User: The target is a Grx4 family monothiol glutaredoxin from a Marinimicrobia bacterium.

Target sequence: MVFIKGTKEMPMCGFSATVVNILNMYNLDYEFTNVLEDPNIRLKLSEFSNWPTIPQLFHNGELIGGCDITVELHNSGELKKIFEQ

Starting minibinder: SLFRELAREAARIARRHGSLDAAELIEGFLELAELVPPEEIEREFHRYVDELIRRRPDVSPAFVRDLREFIRRIRRAAEGGVDMAAVAAELR

This is the structural model for those sequences.
Amino acid sequence: MVFIKGTKEMPMCGFSATVVNILNMYNLDYEFTNVLEDPNIRLKLSEFSNWPTIPQLFHNGELIGGCDITVELHNSGELKKIFEQ
Amino acid sequence: SLFRELAREAARIARRHGSLDAAELIEGFLELAELVPPEEIEREFHRYVDELIRRRPDVSPAFVRDLREFIRRIRRAAEGGVDMAAVAAELR
Repeated sequence: MVFIKGTKEMPMCGFSATVVNILNMYNLDYEFTNVLEDPNIRLKLSEFSNWPTIPQLFHNGELIGGCDITVELHNSGELKKIFEQ
Repeated sequence: SLFRELAREAARIARRHGSLDAAELIEGFLELAELVPPEEIEREFHRYVDELIRRRPDVSPAFVRDLREFIRRIRRAAEGGVDMAAVAAELR
């Protein structure tokens, strides 16, 4: 699950677009939530994850990170290992 | 104005600490400030800074100090009715 601004086909910010582009490289069948549809989604997400930024990438119910951490994990090869679990 | 002061400080922090994390965090704080009651901002946002330190133990102490001061400026601007989404848009 990834929380983004916009959709997988039309991300509405550069940080969200970056994460979507990375996820598409892995041929994953991933779900998304567009936080722009309802401000309460963003507020509740930040309280749940204890993290204030969008995007937020989750794997198996745990927060992996936002844009910067996702990029770092992708470039190091660690993101591939996470998705193989 | 409170608007211009907040926008100037946001830009200063993003430039001074030039990492992708800095811009992402500043934008996130500004956008959340639109949704959080002004009296809750300092408590909630300092908790996010504590989480940053936990996730990134090597984070610059100068960045942490800038973020904590920025939170106080956000609180004051929110009490003054500043449009936080507009401030975030200027950062872009």

All structures and binding outcomes here are computed predictions, not measurements. What does E31->S in the binder do?

Model: Predicted affinity falls. The binder's E31, on helix 2, forms salt bridges with the target's K5 and R42. Serine manages a hydrogen bond to R42 but loses the charge pairing, which suggests that this basic patch suits a long, acidic side chain.

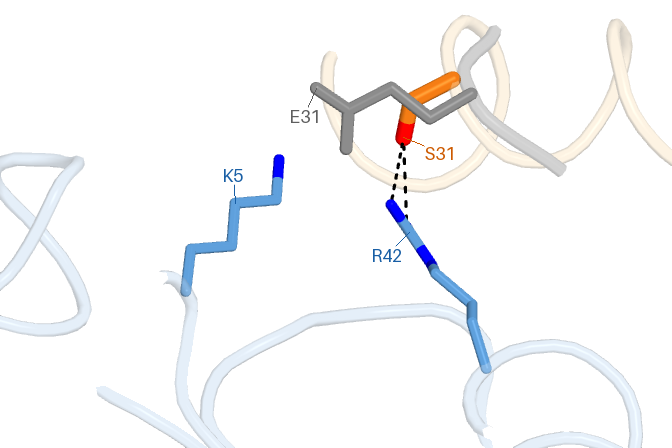
E31->S beside the target's K5 and R42, with the old side chain in gray, the new one in orange and target residues in blue. Here and below, any dashes link polar atoms that lie close in one sampled model; the discussion ignores those that don't recur across predictions.

User: What about A23->Q/E31->H/L32->M?

Model: This mutant is a far poorer predicted binder than the starting design. Before the change, A23 grazes the target's F15, E31 pairs with the basic patch, and L32 rests against the target's S46 and P52. The mutant cannot be placed reliably, so its contacts are unknown. Losing the acid probably contributes, but the replacements cannot be judged separately.

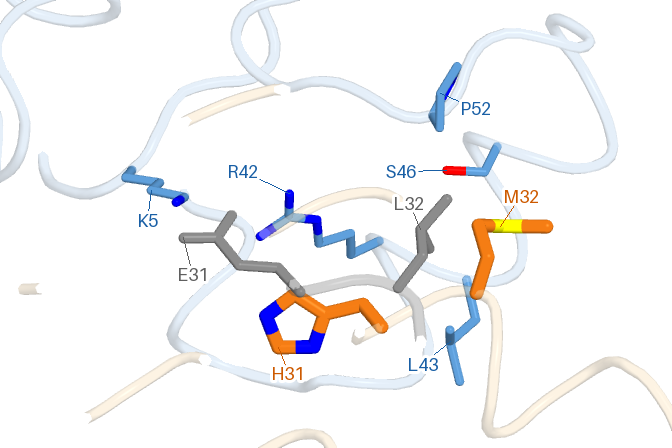
L32->M and E31->H with the target's K5, R42, L43, S46 and P52.

User: And E31->S/E51->R?

Model: The calculation strongly disfavors it. The binder's E51, on helix 3, hydrogen-bonds to the target's N50 and lies against its W51. No dependable binding mode emerges for the mutant. Since E31->S alone costs less, the charge reversal at position 51 seems to add to the damage.

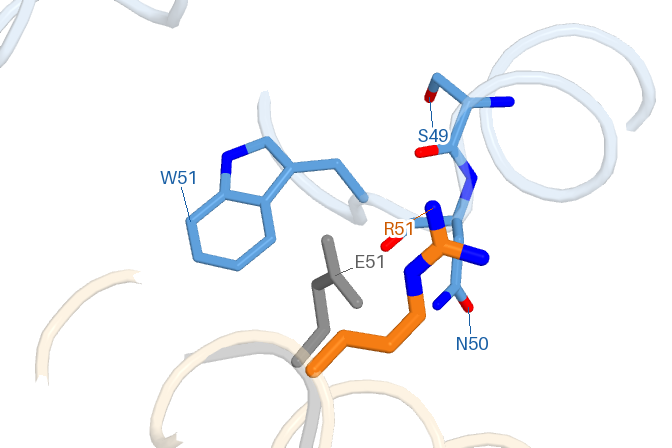
E51->R, overlaid on the earlier design's pose, near the target's S49, N50 and W51.

User: How does E24->V fare?

Model: It underperforms in silico. E24, on binder helix 2, touches the target's F15, T53 and C67, and hydrogen-bonds to T53 and to the target backbone at C67 and D68. Valine still meets F15 and T53, but its side chain cannot form hydrogen bonds, the likely reason for the loss.

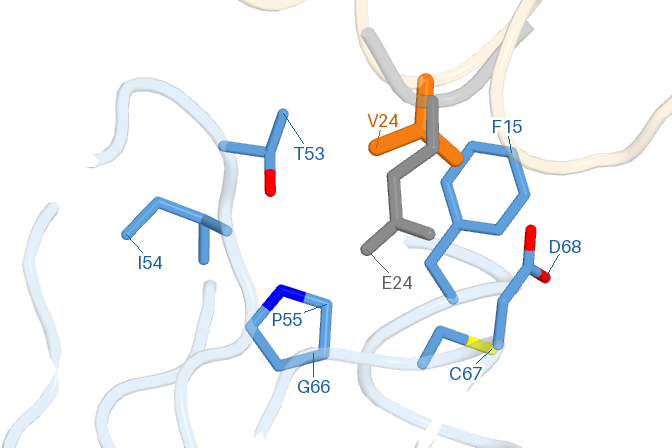
E24->V among target residues including F15, T53, C67 and D68.

User: What happens with E31->N/Y48->F/E51->L?

Model: Predicted affinity falls steeply. Y48, on binder helix 3, originally lies along the target's N50, W51 and P52, a loop that the binder's E51 also contacts. The mutant removes the tyrosine hydroxyl and both acids, and its position on the target is too uncertain to show which loss matters most.

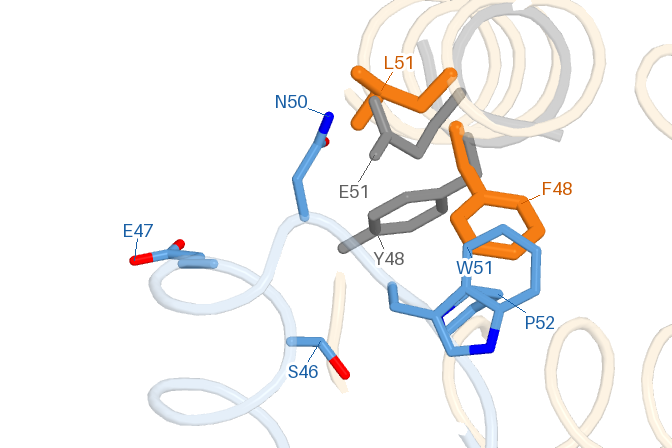
Y48->F and E51->L, superimposed on the earlier design's pose, with the target's S46, E47, N50, W51 and P52.

User: What does R92->I do?

Model: Predicted binding is essentially unchanged. R92, the binder's last residue, sits near the target's similarly charged K5, while isoleucine makes no lasting contact. Any repulsion there appears unimportant, and the starting design remains the best design so far.

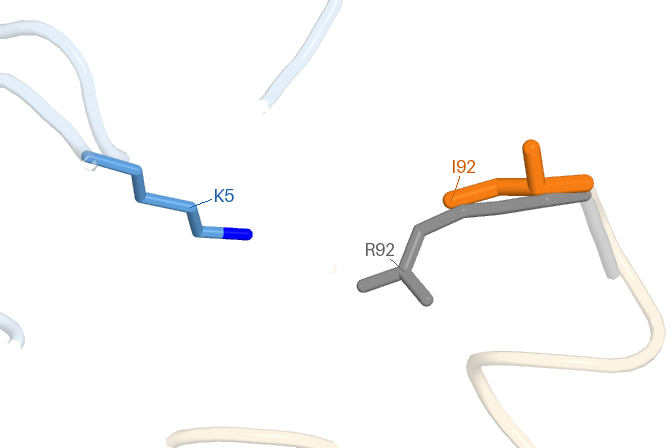
R92->I and the target's K5.

User: And E24->P?

Model: This replacement is predicted to diminish binding. Proline keeps only the contact with the target's F15, giving up the glutamate's hydrogen bonds. It may also strain helix 2, but the missing bonds are an explanation that fits both proline and valine.

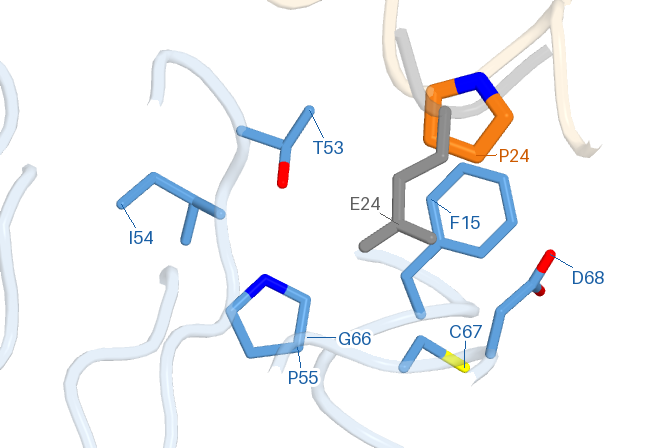
E24->P with nearby target residues, including F15, T53, C67 and D68.

User: How about L25->I/L52->R?

Model: It underperforms badly in silico. The binder's L25, on helix 2, sits against the target's W51, P52 and T53, and its L52, on helix 3, meets the same tryptophan. The mutant yields no trustworthy complex. A charge at this hydrophobic contact could be responsible, as could a beta-branched residue in the helix, but this pair does not separate them.

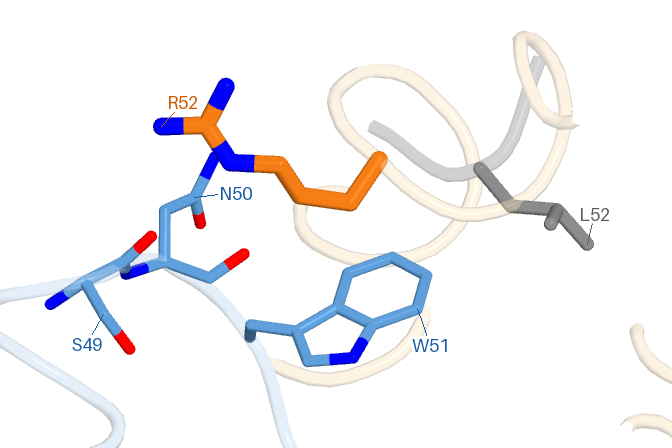
L52->R, placed on the earlier design's pose, beside the target's S49, N50 and W51.

User: What comes of R56->Q?

Model: Predicted affinity stays about level. R56, in a binder loop, forms a salt bridge with the target's E72, whereas glutamine finds no regular partner. That bridge seems dispensable, perhaps because water competes well for such charges. With nothing gained, R56 stays.

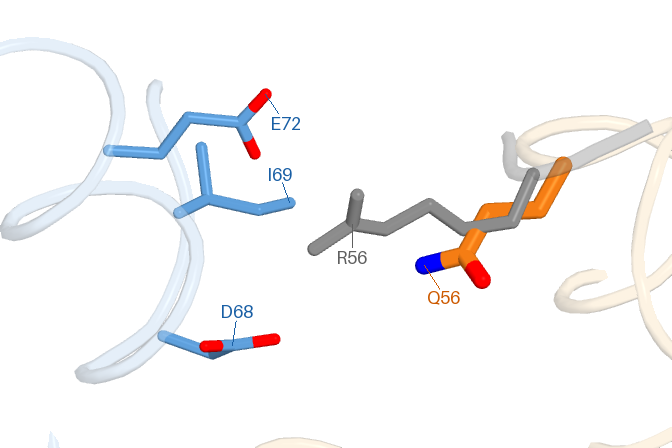
R56->Q near the target's D68, I69 and E72.

User: And E44->R?

Model: The mutant is a better predicted binder. E44, on binder helix 3, has no stable contact with the target, but arginine forms a salt bridge with the target's E47, a plausible source of the gain. Nearby, the binder's Y48 gains a hydrogen bond to the target's S46, while the binder's R47 loses one to the target's N50. This becomes the best design so far.

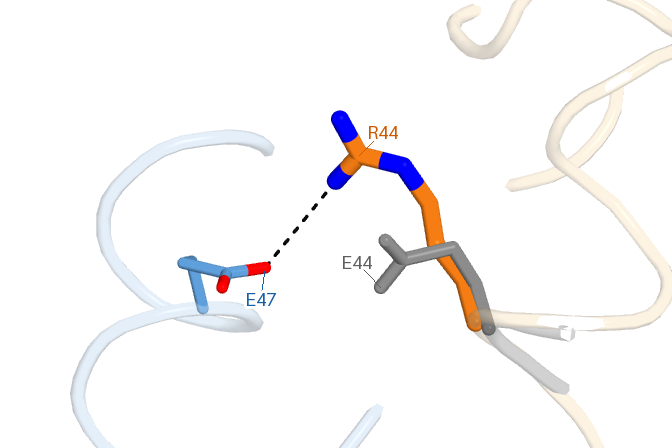
E44->R and the target's E47.

User: What does adding A23->D/E39->G do?

Model: The pair is favored by the calculation, although the contacts do not explain why. Position 23, on binder helix 2, only brushes the target's F15 as either alanine or aspartate, and position 39, on helix 3, has no persistent contact before or after. Neither replacement can be credited alone, and both are carried forward with R44.

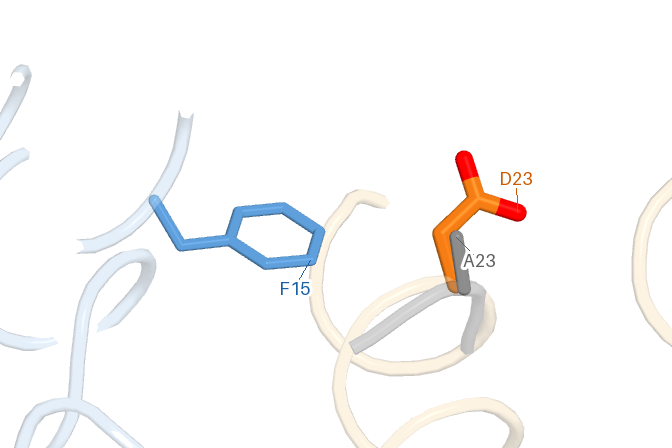
A23->D next to the target's F15.

User: How does D21->L fare?

Model: Predicted affinity rises sharply. D21, on binder helix 2, has a backbone hydrogen bond with the target's D68, but it also holds a negative charge close to that residue and the target's E72. Leucine lies against D68 without the charge. The binder's L20 gains contacts with the target's F15 and C67, and its R55 with the target's I69, although its L25 eases away from the target's W51 and P52. Relief of repulsion and the new packing probably account for the gain, and L21 joins the best design so far.

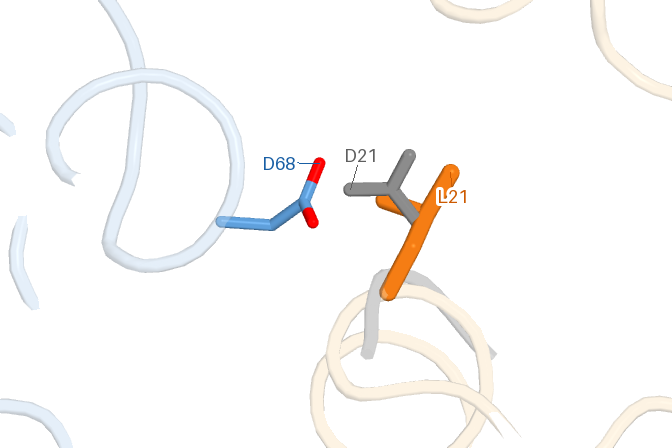
D21->L beside the target's D68.

User: What about L21->K/E24->N?

Model: That is a much poorer predicted binder than the best design so far. Lysine touches the target's D68 without forming a salt bridge. Asparagine hydrogen-bonds to the target's T53 and the backbone of its I54, but lacks the glutamate's bonds to the backbone of C67 and D68. The binder's R55 also loses contact with the target's W51 and I69. This fits the other losses at position 24, though lysine may share the blame.

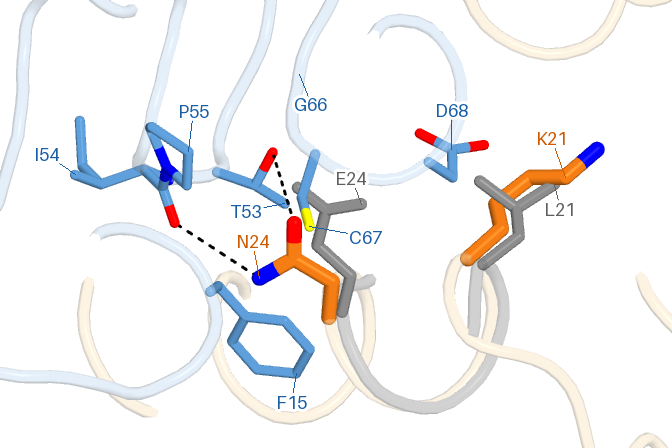
E24->N and L21->K with target residues including F15, T53, I54, C67 and D68.

User: And R73->M?

Model: The calculation is about indifferent to it. Neither arginine nor methionine at this helix 4 position engages the target steadily, and the replacement is not kept.

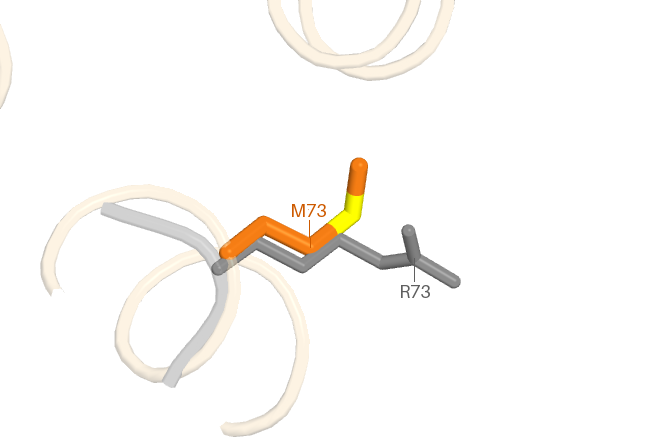
R73->M, with no target residue near enough to be drawn.

User: What does F29->L do?

Model: Predicted binding hardly moves. Either side chain reaches from binder helix 2 to the target's P52, so that contact apparently does not need an aromatic ring. The binder keeps F29.

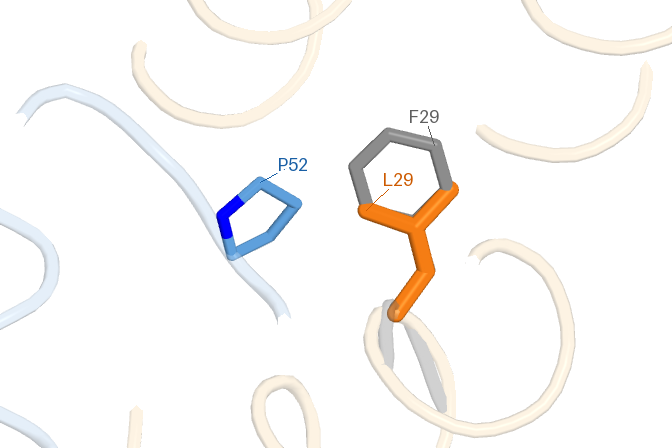
F29->L beside the target's P52.

User: How about A14->K/L25->H/L91->N?

Model: Together they are predicted to boost binding. In the best design so far, L25 only skims the target's W51, P52 and T53, whereas histidine settles against them. Binder positions 14, on helix 1, and 91, on helix 5, make no sustained target contact in either form. The histidine ring is a plausible contributor, but no mutant isolates it. All three replacements are carried forward.

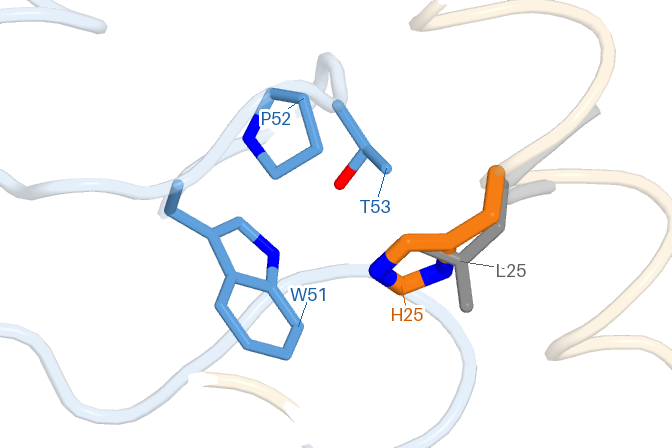
L25->H with the target's W51, P52 and T53.

User: What happens with L52->R on its own?

Model: It is heavily disfavored by the calculation. Leucine rests against the target's W51, and with arginine the binder has no reliably predicted placement. This position probably needs a nonpolar partner for the tryptophan. That could also explain the result for L25->I/L52->R, without showing that the isoleucine is harmless. L52 stays.

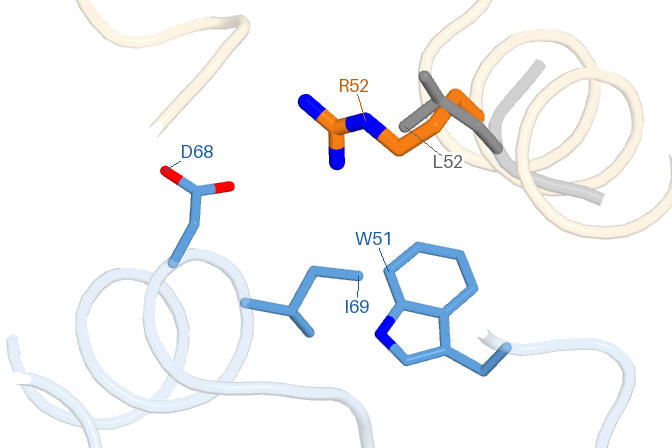
L52->R, overlaid on the earlier design's pose, with the target's W51, D68 and I69.

User: Which design is best overall, and what does this target want from a binder?

Model: The best carries A14->K/D21->L/A23->D/L25->H/E39->G/E44->R/L91->N. It is a far better predicted binder than the starting design, and its interface is modelled with confidence.

Final sequence: SLFRELAREAARIKRRHGSLLADEHIEGFLELAELVPPGEIERRFHRYVDELIRRRPDVSPAFVRDLREFIRRIRRAAEGGVDMAAVAAENR

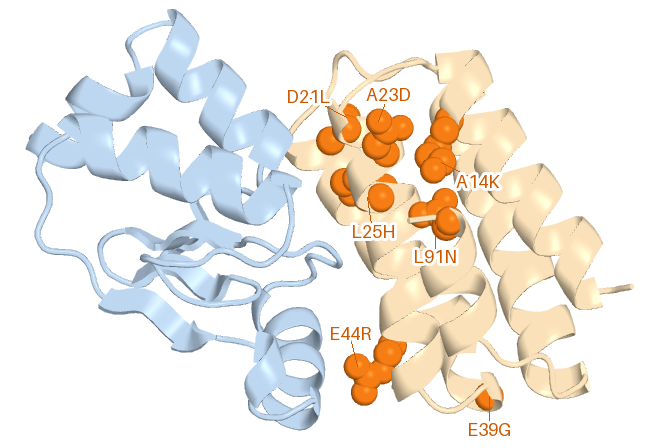
The final complex, with the target in pale blue, the binder in pale orange and side chains that differ from the start as orange spheres.

The predictions favor an interface carried by binder helices 2 and 3, with charges matched to each part of the target. Glutamate suits binder position 24, where it hydrogen-bonds to the target backbone at C67 and D68, and position 31, where it pairs with the target's K5 and R42. Arginine is favored at position 44, opposite the target's E47. Beside the target's acidic D68, leucine is strongly preferred to aspartate at position 21.

Around the target's W51 and P52, the favored design presents rings and nonpolar side chains: H25, F29, Y48 and L52. The case for L52 is the clearest, while position 29 accepts leucine about as well as phenylalanine. The binder's L20, L32 and L35 add further packing, though none is tested alone, and positions 56, 73 and 92 tolerate the replacements tried.

The predictions argue against giving up the binder's glutamates at 24 and 31, leaving an acid at 21, or putting arginine against the target's W51 from position 52, and probably from position 51 as well.